# Replacements in a minibinder against a HicB-like antitoxin

The target is the HicB-like antitoxin of toxin-antitoxin system domain-containing protein.

Target sequence: MKITAVVKKGEKQYVALCPELDVVSQGYTVKEAVANLKEACELYLEDEDAEIPAATAVIKTLEIPFNYVKTACAVGA

Starting binder sequence: SLNSASAYNEYVRKLIKEALDGSKKPKLMGFNFSEDDKPLLAALIRIAKKYGYEVIVVYPDGKKETIKSADEVDFSKNPKIYAKLKKQ

Folding the sequences together gives this model.
């Protein structure tokens, strides 16, 4: 079974999410967070009530303009 | 104070909020605790219950236990700590 790991930095640890299973784990490095997530997903899937994903998540990275000035933008800018 | 239950509660709520990433409820959350984090684990147990989660400890030999107190955990055995969403 193939699953996706999405990692972002929290305050003290990296947070890893598996969007297909809705499982989350943490670690002090990206590699550790991903390894911990794999173990958490395996634990979740041992449950007979676990929901099996129908499809793998699609990950896209977008570049968008951003201005540090916190001006309330009109809706639909 | 760092030792107050209120301070530990707020820190655990922040960890849970980061794991929830807004409005979504994960089916399982894994946490990286050490023996120095026992007060944080106690806070996790209290707060996770309010969000509909039970806390589970898993040891390397595969033994799994649902816990209601941080005193039930043997940190010398390299436990893994999880919050599992209870069925609806």
């Amino acid at each position: 079974m193939k699953i996706t790991a999405v990692v972002k930095k929290g305050e003290k640890q990296y947070v890893a999410l598996c969007p297909e299973l809705d499982v989350v784990s943490q670690g002090y490095t990206v590699k550790e967070a991903v390894a911990n997530l794999k173990e958490a997903c395996e634990l979740y899937l041992e449950d007979e009530d676990a929901e099996i994903p129908a499809a793998t998540a699609v990950i896209k990275t977008l570049e968008i303009p951003f201005n540090y000035v916190k001006t309330a933008c009109a809706v639909g800018a | 104070s760092l030792n107050s239950a209120s301070a530990y509660n707020e820190y655990v709520r922040k960890l849970i909020k980061e794991a929830l990433d807004g409005s979504k409820k994960p089916k399982l959350m894994g946490f990286n605790f050490s023996e120095d984090d026992k007060p944080l684990l106690a806070a996790l147990i209290r707060i996770a219950k309010k969000y509909g989660y039970e806390v589970i400890v898993v040891y390397p030999d595969g033994k799994k236990e649902t816990i209601k107190s941080a005193d039930e955990v043997d940190f010398s055995k390299n436990p893994k700590i999880y919050a599992k969403l209870k069925k609806q």

All structures here are computed, so every effect on binding is a prediction rather than a measurement.

## K14N

In the binder's first helix, K14 forms a salt bridge with target E11. With asparagine in its place, the mutant ranks about level with the starting design, which is retained. N14 has no lasting contact with the target, suggesting that the salt bridge contributes little.

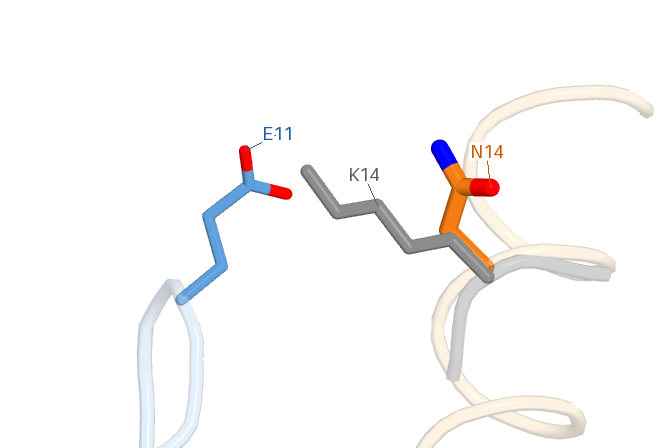
K14N near target E11, with the old side chain in gray, the new one in orange and target residues in blue. Here and below, any dashes link polar atoms that lie close in one sampled model; a bond that most other predictions lack is treated as absent in the text.

## E18R and L28S

Binder E18, in the first helix, hydrogen bonds to the backbone of target E11, close to that residue's negative charge. L28, in the binder's first strand, rests against target V23, A40 and L43 and pairs with the backbone of V24. Replacing both is predicted to diminish binding.

The mutant cannot be placed reliably on the target, so its contacts are unknown. Serine would probably leave the hydrophobic patch poorly filled, though arginine may share the blame.

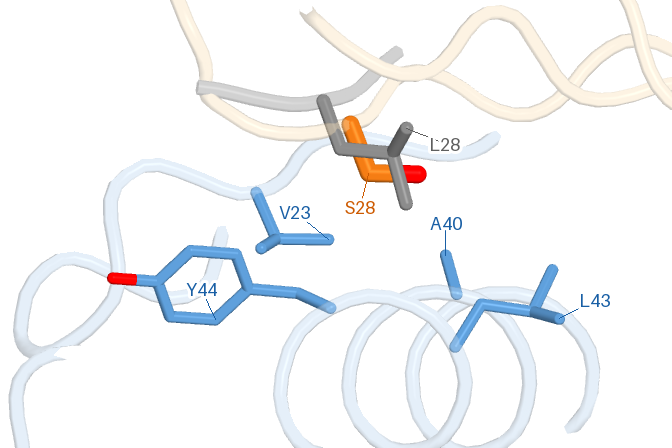
L28S with target V23, A40, L43 and Y44.

## N3S and G30F

N3, in the binder's first helix, has no regular target partner, while G30, in its first strand, makes a backbone hydrogen bond with target V24. The double mutant ranks far higher and becomes the best design so far.

S3 still has no partner. F30 keeps the backbone bond and lays its ring against target S25 and N36, spanning a strand and a helix. Covering surface that glycine leaves open is the likely benefit, although neither replacement is tested alone.

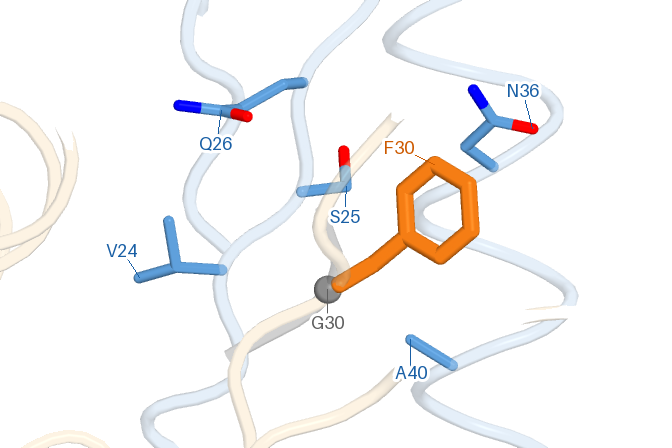
G30F with target V24, S25, Q26, N36 and A40.

## I56P

Proline replaces I56, a residue in the binder's second strand that only grazes target L43. This is predicted to diminish binding greatly, and no dependable binding arrangement emerges. So faint a contact hardly accounts for the drop. More likely, proline disrupts the strand, because it restricts the backbone and lacks an amide hydrogen for sheet bonding.

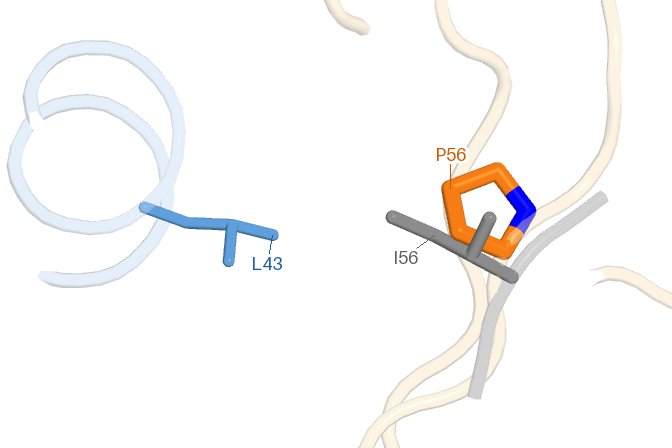
I56P with target L43.

## L28Q

In the best design so far, first-strand L28 nestles among target V23, A40, L43 and Y44. With glutamine there, the mutant ranks far lower.

Q28 still touches target V23 and Y44, keeps the backbone pairing with V24 and adds a hydrogen bond to the backbone of A40. However, packing against A40 and L43 is lost. A polar bond appears to be poor compensation in this hydrophobic pocket.

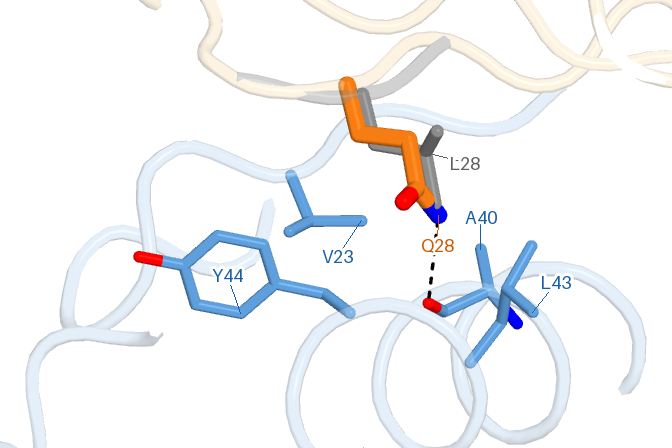
L28Q with target V23, A40, L43 and Y44.

## D21R and S23Y

Both positions lie in the loop after the binder's first helix, where D21 brushes target K8 and S23 lightly touches target L17 and D22. The paired replacements rank lower.

Y23 lies against target L17 and D22 and hydrogen bonds to D22 and the backbone of P19, while binder E18 no longer sits near the charge of target E11. However, R21 brings a positive charge close to target K8. That repulsion may outweigh the gains, or tyrosine may carry a cost of its own.

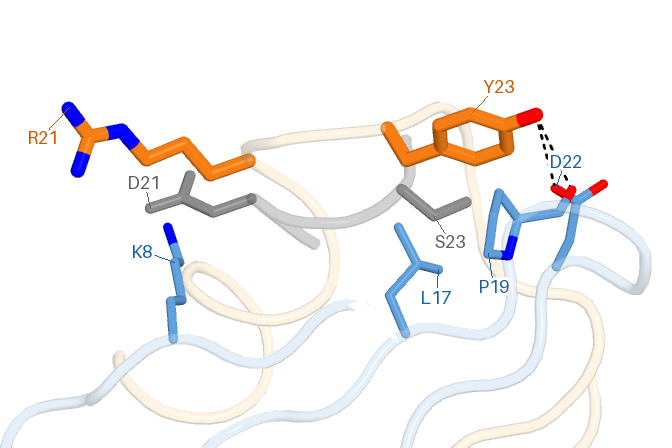
S23Y and D21R with target K8, L17, P19 and D22.

## A19L, M29V and N32L

Binder A19, in the first helix, rests on target V24, which first-strand M29 only skims. N32, in a binder loop, hydrogen bonds to target Q13. Together, the three replacements are predicted to diminish binding.

L19 and V29 both contact target V24. L32 trades the Q13 bond for packing along target Q26, G27 and Y28 and a backbone hydrogen bond to Q26. Elsewhere, binder Y11 loses target K12, and binder E18 loses target G10 and E11. The first helix may have shifted, but the cause cannot be assigned to one replacement.

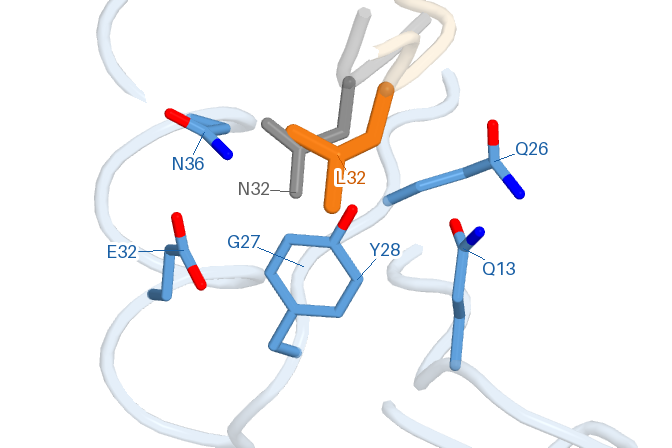
N32L with target Q13, Q26, G27, Y28, E32 and N36.

## A19M

Binder A19, the small helix residue against target V24, now becomes methionine. This replacement is predicted to boost binding and is carried forward.

M19 keeps the V24 contact and reaches target Q26, to which binder N32 also gains a backbone hydrogen bond. A long, flexible, nonpolar side chain seems to suit this face of the target strand. Leucine was tried here only alongside other replacements, so the two cannot be compared directly.

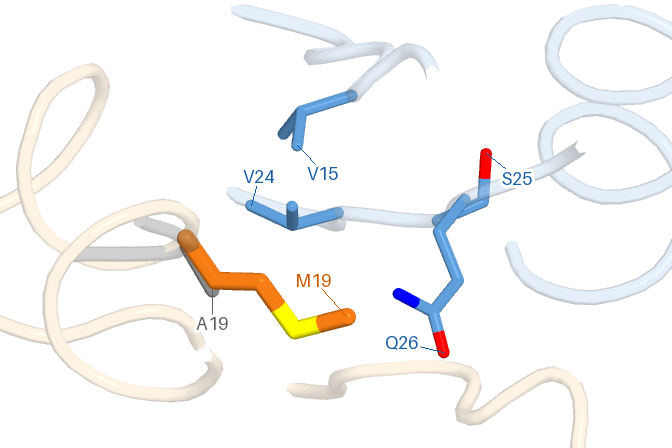
A19M with target V15, V24, S25 and Q26.

## E18D, D21I and K80R

Binder E18 touches target G10 and bonds to the backbone of E11, near its like charge. Loop residue D21 forms a salt bridge with target K8, and K80, in the binder's fourth strand, both touches and pairs its charge with target E39. The triple mutant ranks higher and is the new best design so far.

The shorter D18 keeps both useful contacts without crowding the E11 charge. I21 exchanges its salt bridge for packing against target K8, V15 and L17. R80 holds on to target E39 and adds a hydrogen bond to N36. Binder S23 also gains a bond to target D22, while binder K27 loses its bridge to target E51. Less repulsion, more nonpolar contact and new hydrogen bonds could all contribute.

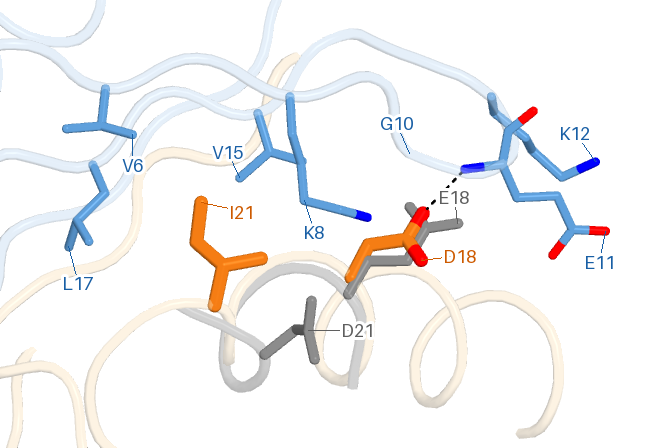
E18D and D21I with target V6, K8, G10, E11, K12, V15 and L17.

## K17R, L20F and I56L

In the best design so far, first-helix K17, loop residue L20 and second-strand I56 all lack persistent target contacts. Replacing the three gives a mutant that ranks lower.

R17 and F20 remain unengaged, and L56 just reaches target L43. Target D22 gains a salt bridge with binder K24 but loses its hydrogen bond with binder S23. These small changes do not clearly explain the result.

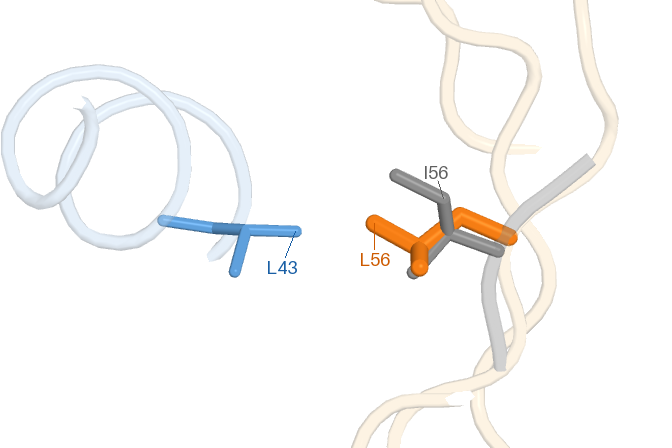
I56L with target L43.

## K14I, I56L and E65V

Binder K14 now only grazes target E11, while I56 and third-strand E65 have no regular target partners. The three replacements leave predicted binding essentially unchanged and are not kept.

I14 lies against target E11 and K12, L56 skims target L43, and V65 finds no partner. Binder L15 gains contact with target K12 and binder K87 bridges to target D47, but binder I21 loses target V15. These changes may be minor or may cancel.

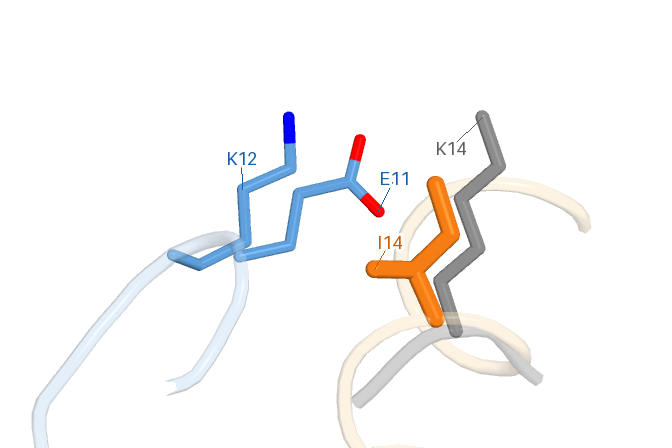
K14I with target E11 and K12.

## K14L and M19E

Both replacements fall in the binder's first helix, where K14 lightly touches target E11 and M19 covers target V24 and Q26. The mutant ranks far lower.

Neither new residue holds a target contact. Binder D18 also loses target G10 and E11, and binder I21 loses target K8, although K27 regains its bridge to target E51. A plausible reading is that charged glutamate resists burial against V24 and displaces the helix, but a contribution from K14L is not excluded.

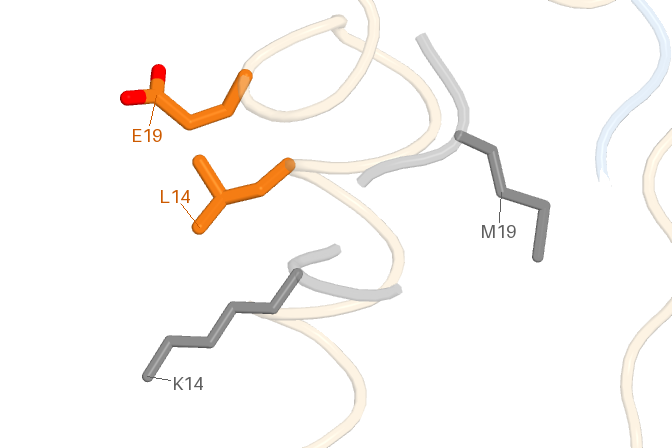
M19E and K14L, with the old binder laid onto the new pose and no target residue near enough to draw.

## K14R and D18Q

Binder K14 brushes target E11, and D18, a helical turn away, touches target G10 and bonds to the E11 backbone. This pair of replacements is predicted to diminish binding.

R14 forms a salt bridge with E11, and Q18 keeps the aspartate's contacts while also leaning on E11. Farther off, hydrogen bonds disappear between binder S23 and target D22 and between binder N32 and target E32. The local gains may come at the expense of the wider fit.

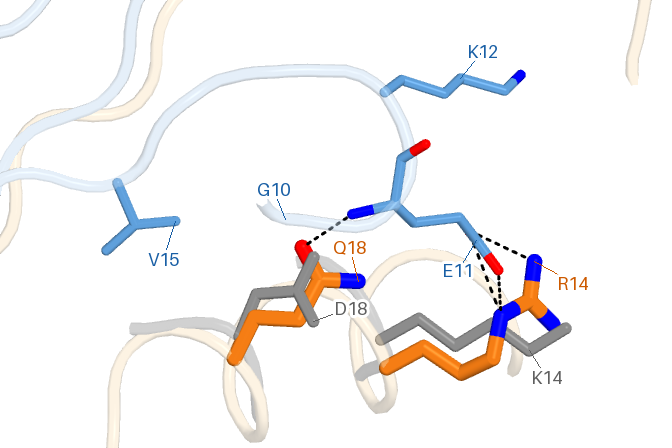
D18Q and K14R with target G10, E11, K12 and V15.

## K17R and K38E

Neither K17, in the binder's first helix, nor K38, in its second, consistently meets the target. With both replaced, the mutant ranks about the same, and the best design so far stands. R17 and E38 likewise stay out of contact. Binder K14 regains its salt bridge with target E11, which again appears to matter little.

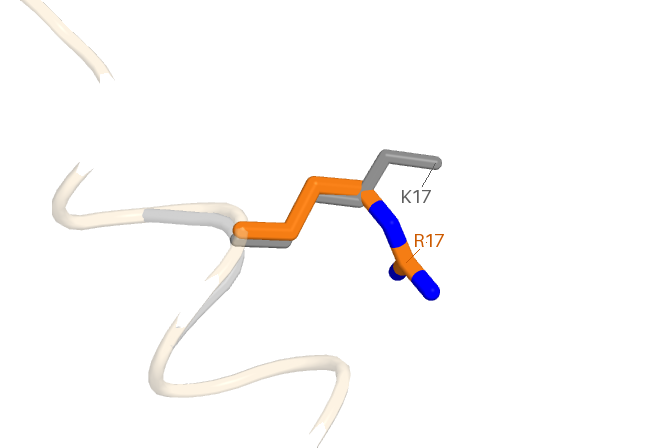
K17R, with no target residue near enough to draw.

## K14I, K17R and K38E

The same two helix replacements are now joined by isoleucine at binder K14, the only one of these lysines that grazes the target, at E11. Predicted binding holds about steady, so none is adopted.

I14 contacts target E11 and K12, R17 forms a salt bridge with E11, and E38 remains unengaged. Binder L15, D18 and K87 add contacts with target K12, E11 and D47, respectively. These charged target loops may be too exposed to water for extra contacts to count for much.

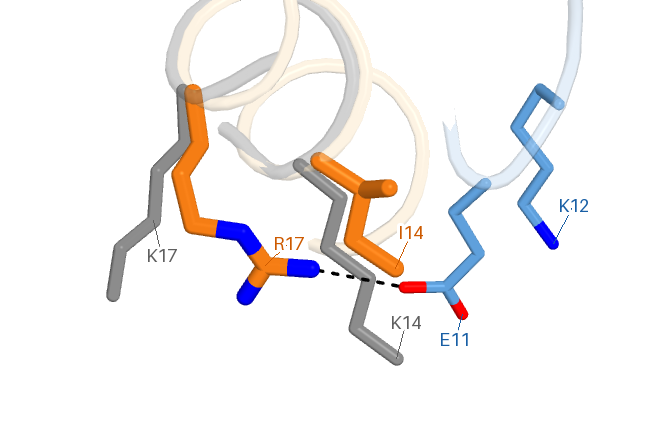
K14I and K17R with target E11 and K12.

## K14I

Here binder K14, with its faint contact to target E11, is replaced alone. The mutant ranks level with the best design so far and is set aside.

I14 again lies against target E11 and K12, with added packing from binder L15 and D18, while binder M19 exchanges target Q26 for V15. Since asparagine also made little difference, position 14 seems tolerant of quite different side chains.

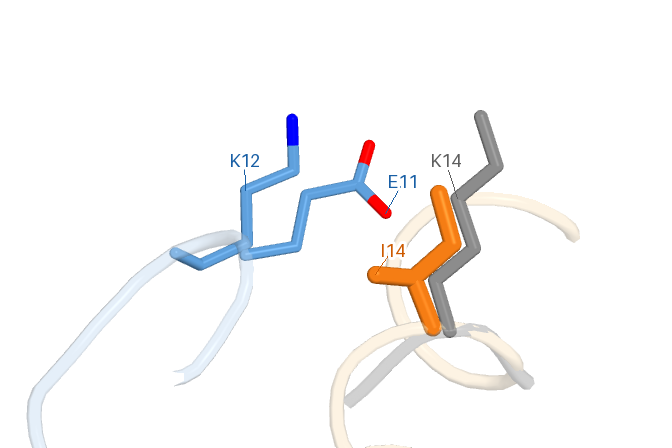
K14I beside target E11 and K12.

## E10A and I45V

Binder E10, in the first helix, and I45, in the second, have no sustained target contacts. Shortening both has no appreciable effect on predicted binding, and neither replacement is kept. A10 and V45 stay outside the interface, which probably explains the tolerance. Binder K14 gains packing and a salt bridge with target E11, without evident benefit.

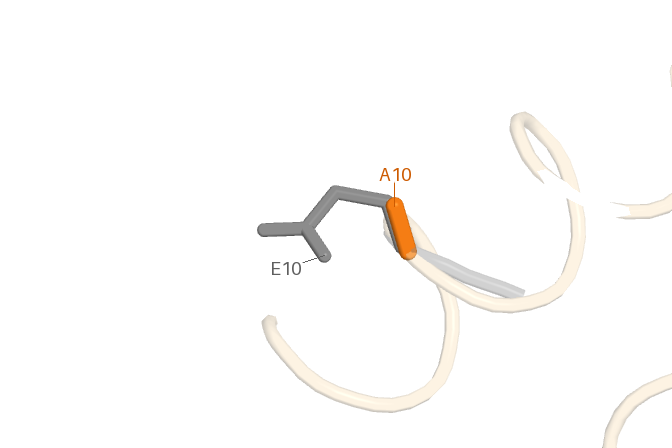
E10A, with no target residue close enough to show.

## N3S, E18D, A19M, D21I, G30F and K80R together

The best design overall carries these six replacements. It ranks far higher than the starting design, and its interface is predicted with confidence.

Final binder sequence: SLSSASAYNEYVRKLIKDMLIGSKKPKLMFFNFSEDDKPLLAALIRIAKKYGYEVIVVYPDGKKETIKSADEVDFSKNPRIYAKLKKQ

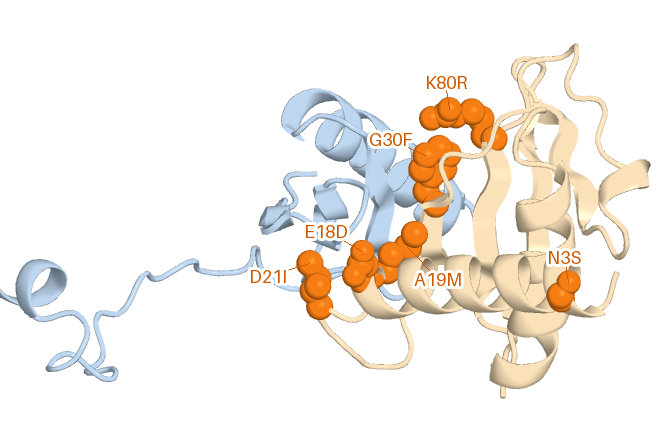
The whole final complex, with the target in pale blue, the binder in pale orange and side chains that differ from the start as orange spheres.

The predictions favor a binder that pairs its backbone with the target strand, using positions 27, 28 and 30 against target D22 and V24. Position 28 calls for a hydrophobic side chain such as leucine among target V23, A40, L43 and Y44, and an aromatic ring at 30 appears to suit target S25 and N36. Nonpolar side chains are also favored at 19, against target V24 and Q26, and probably at 21, against target K8, V15 and L17.

Around this center, the favored design has a short hydrogen-bonding residue at 18 for the target E11 backbone, and polar residues at 23 and 32. Binder V58, K64 and Y82 cover target L43, while binder K64, R80, K84 and K87 offer positive charges to target E46, E39, D47 and D49, respectively. Of these last contacts, only position 80 is varied.

The predictions argue against polar residues at 28 and proline at strand position 56. Less certainly, because the evidence comes from combined replacements, they disfavor a negative charge at 19 and a positive charge at 21. Extra contacts with target E11 and K12 bring no predicted gain, so the priority is to preserve the strand pairing and the nonpolar packing around it.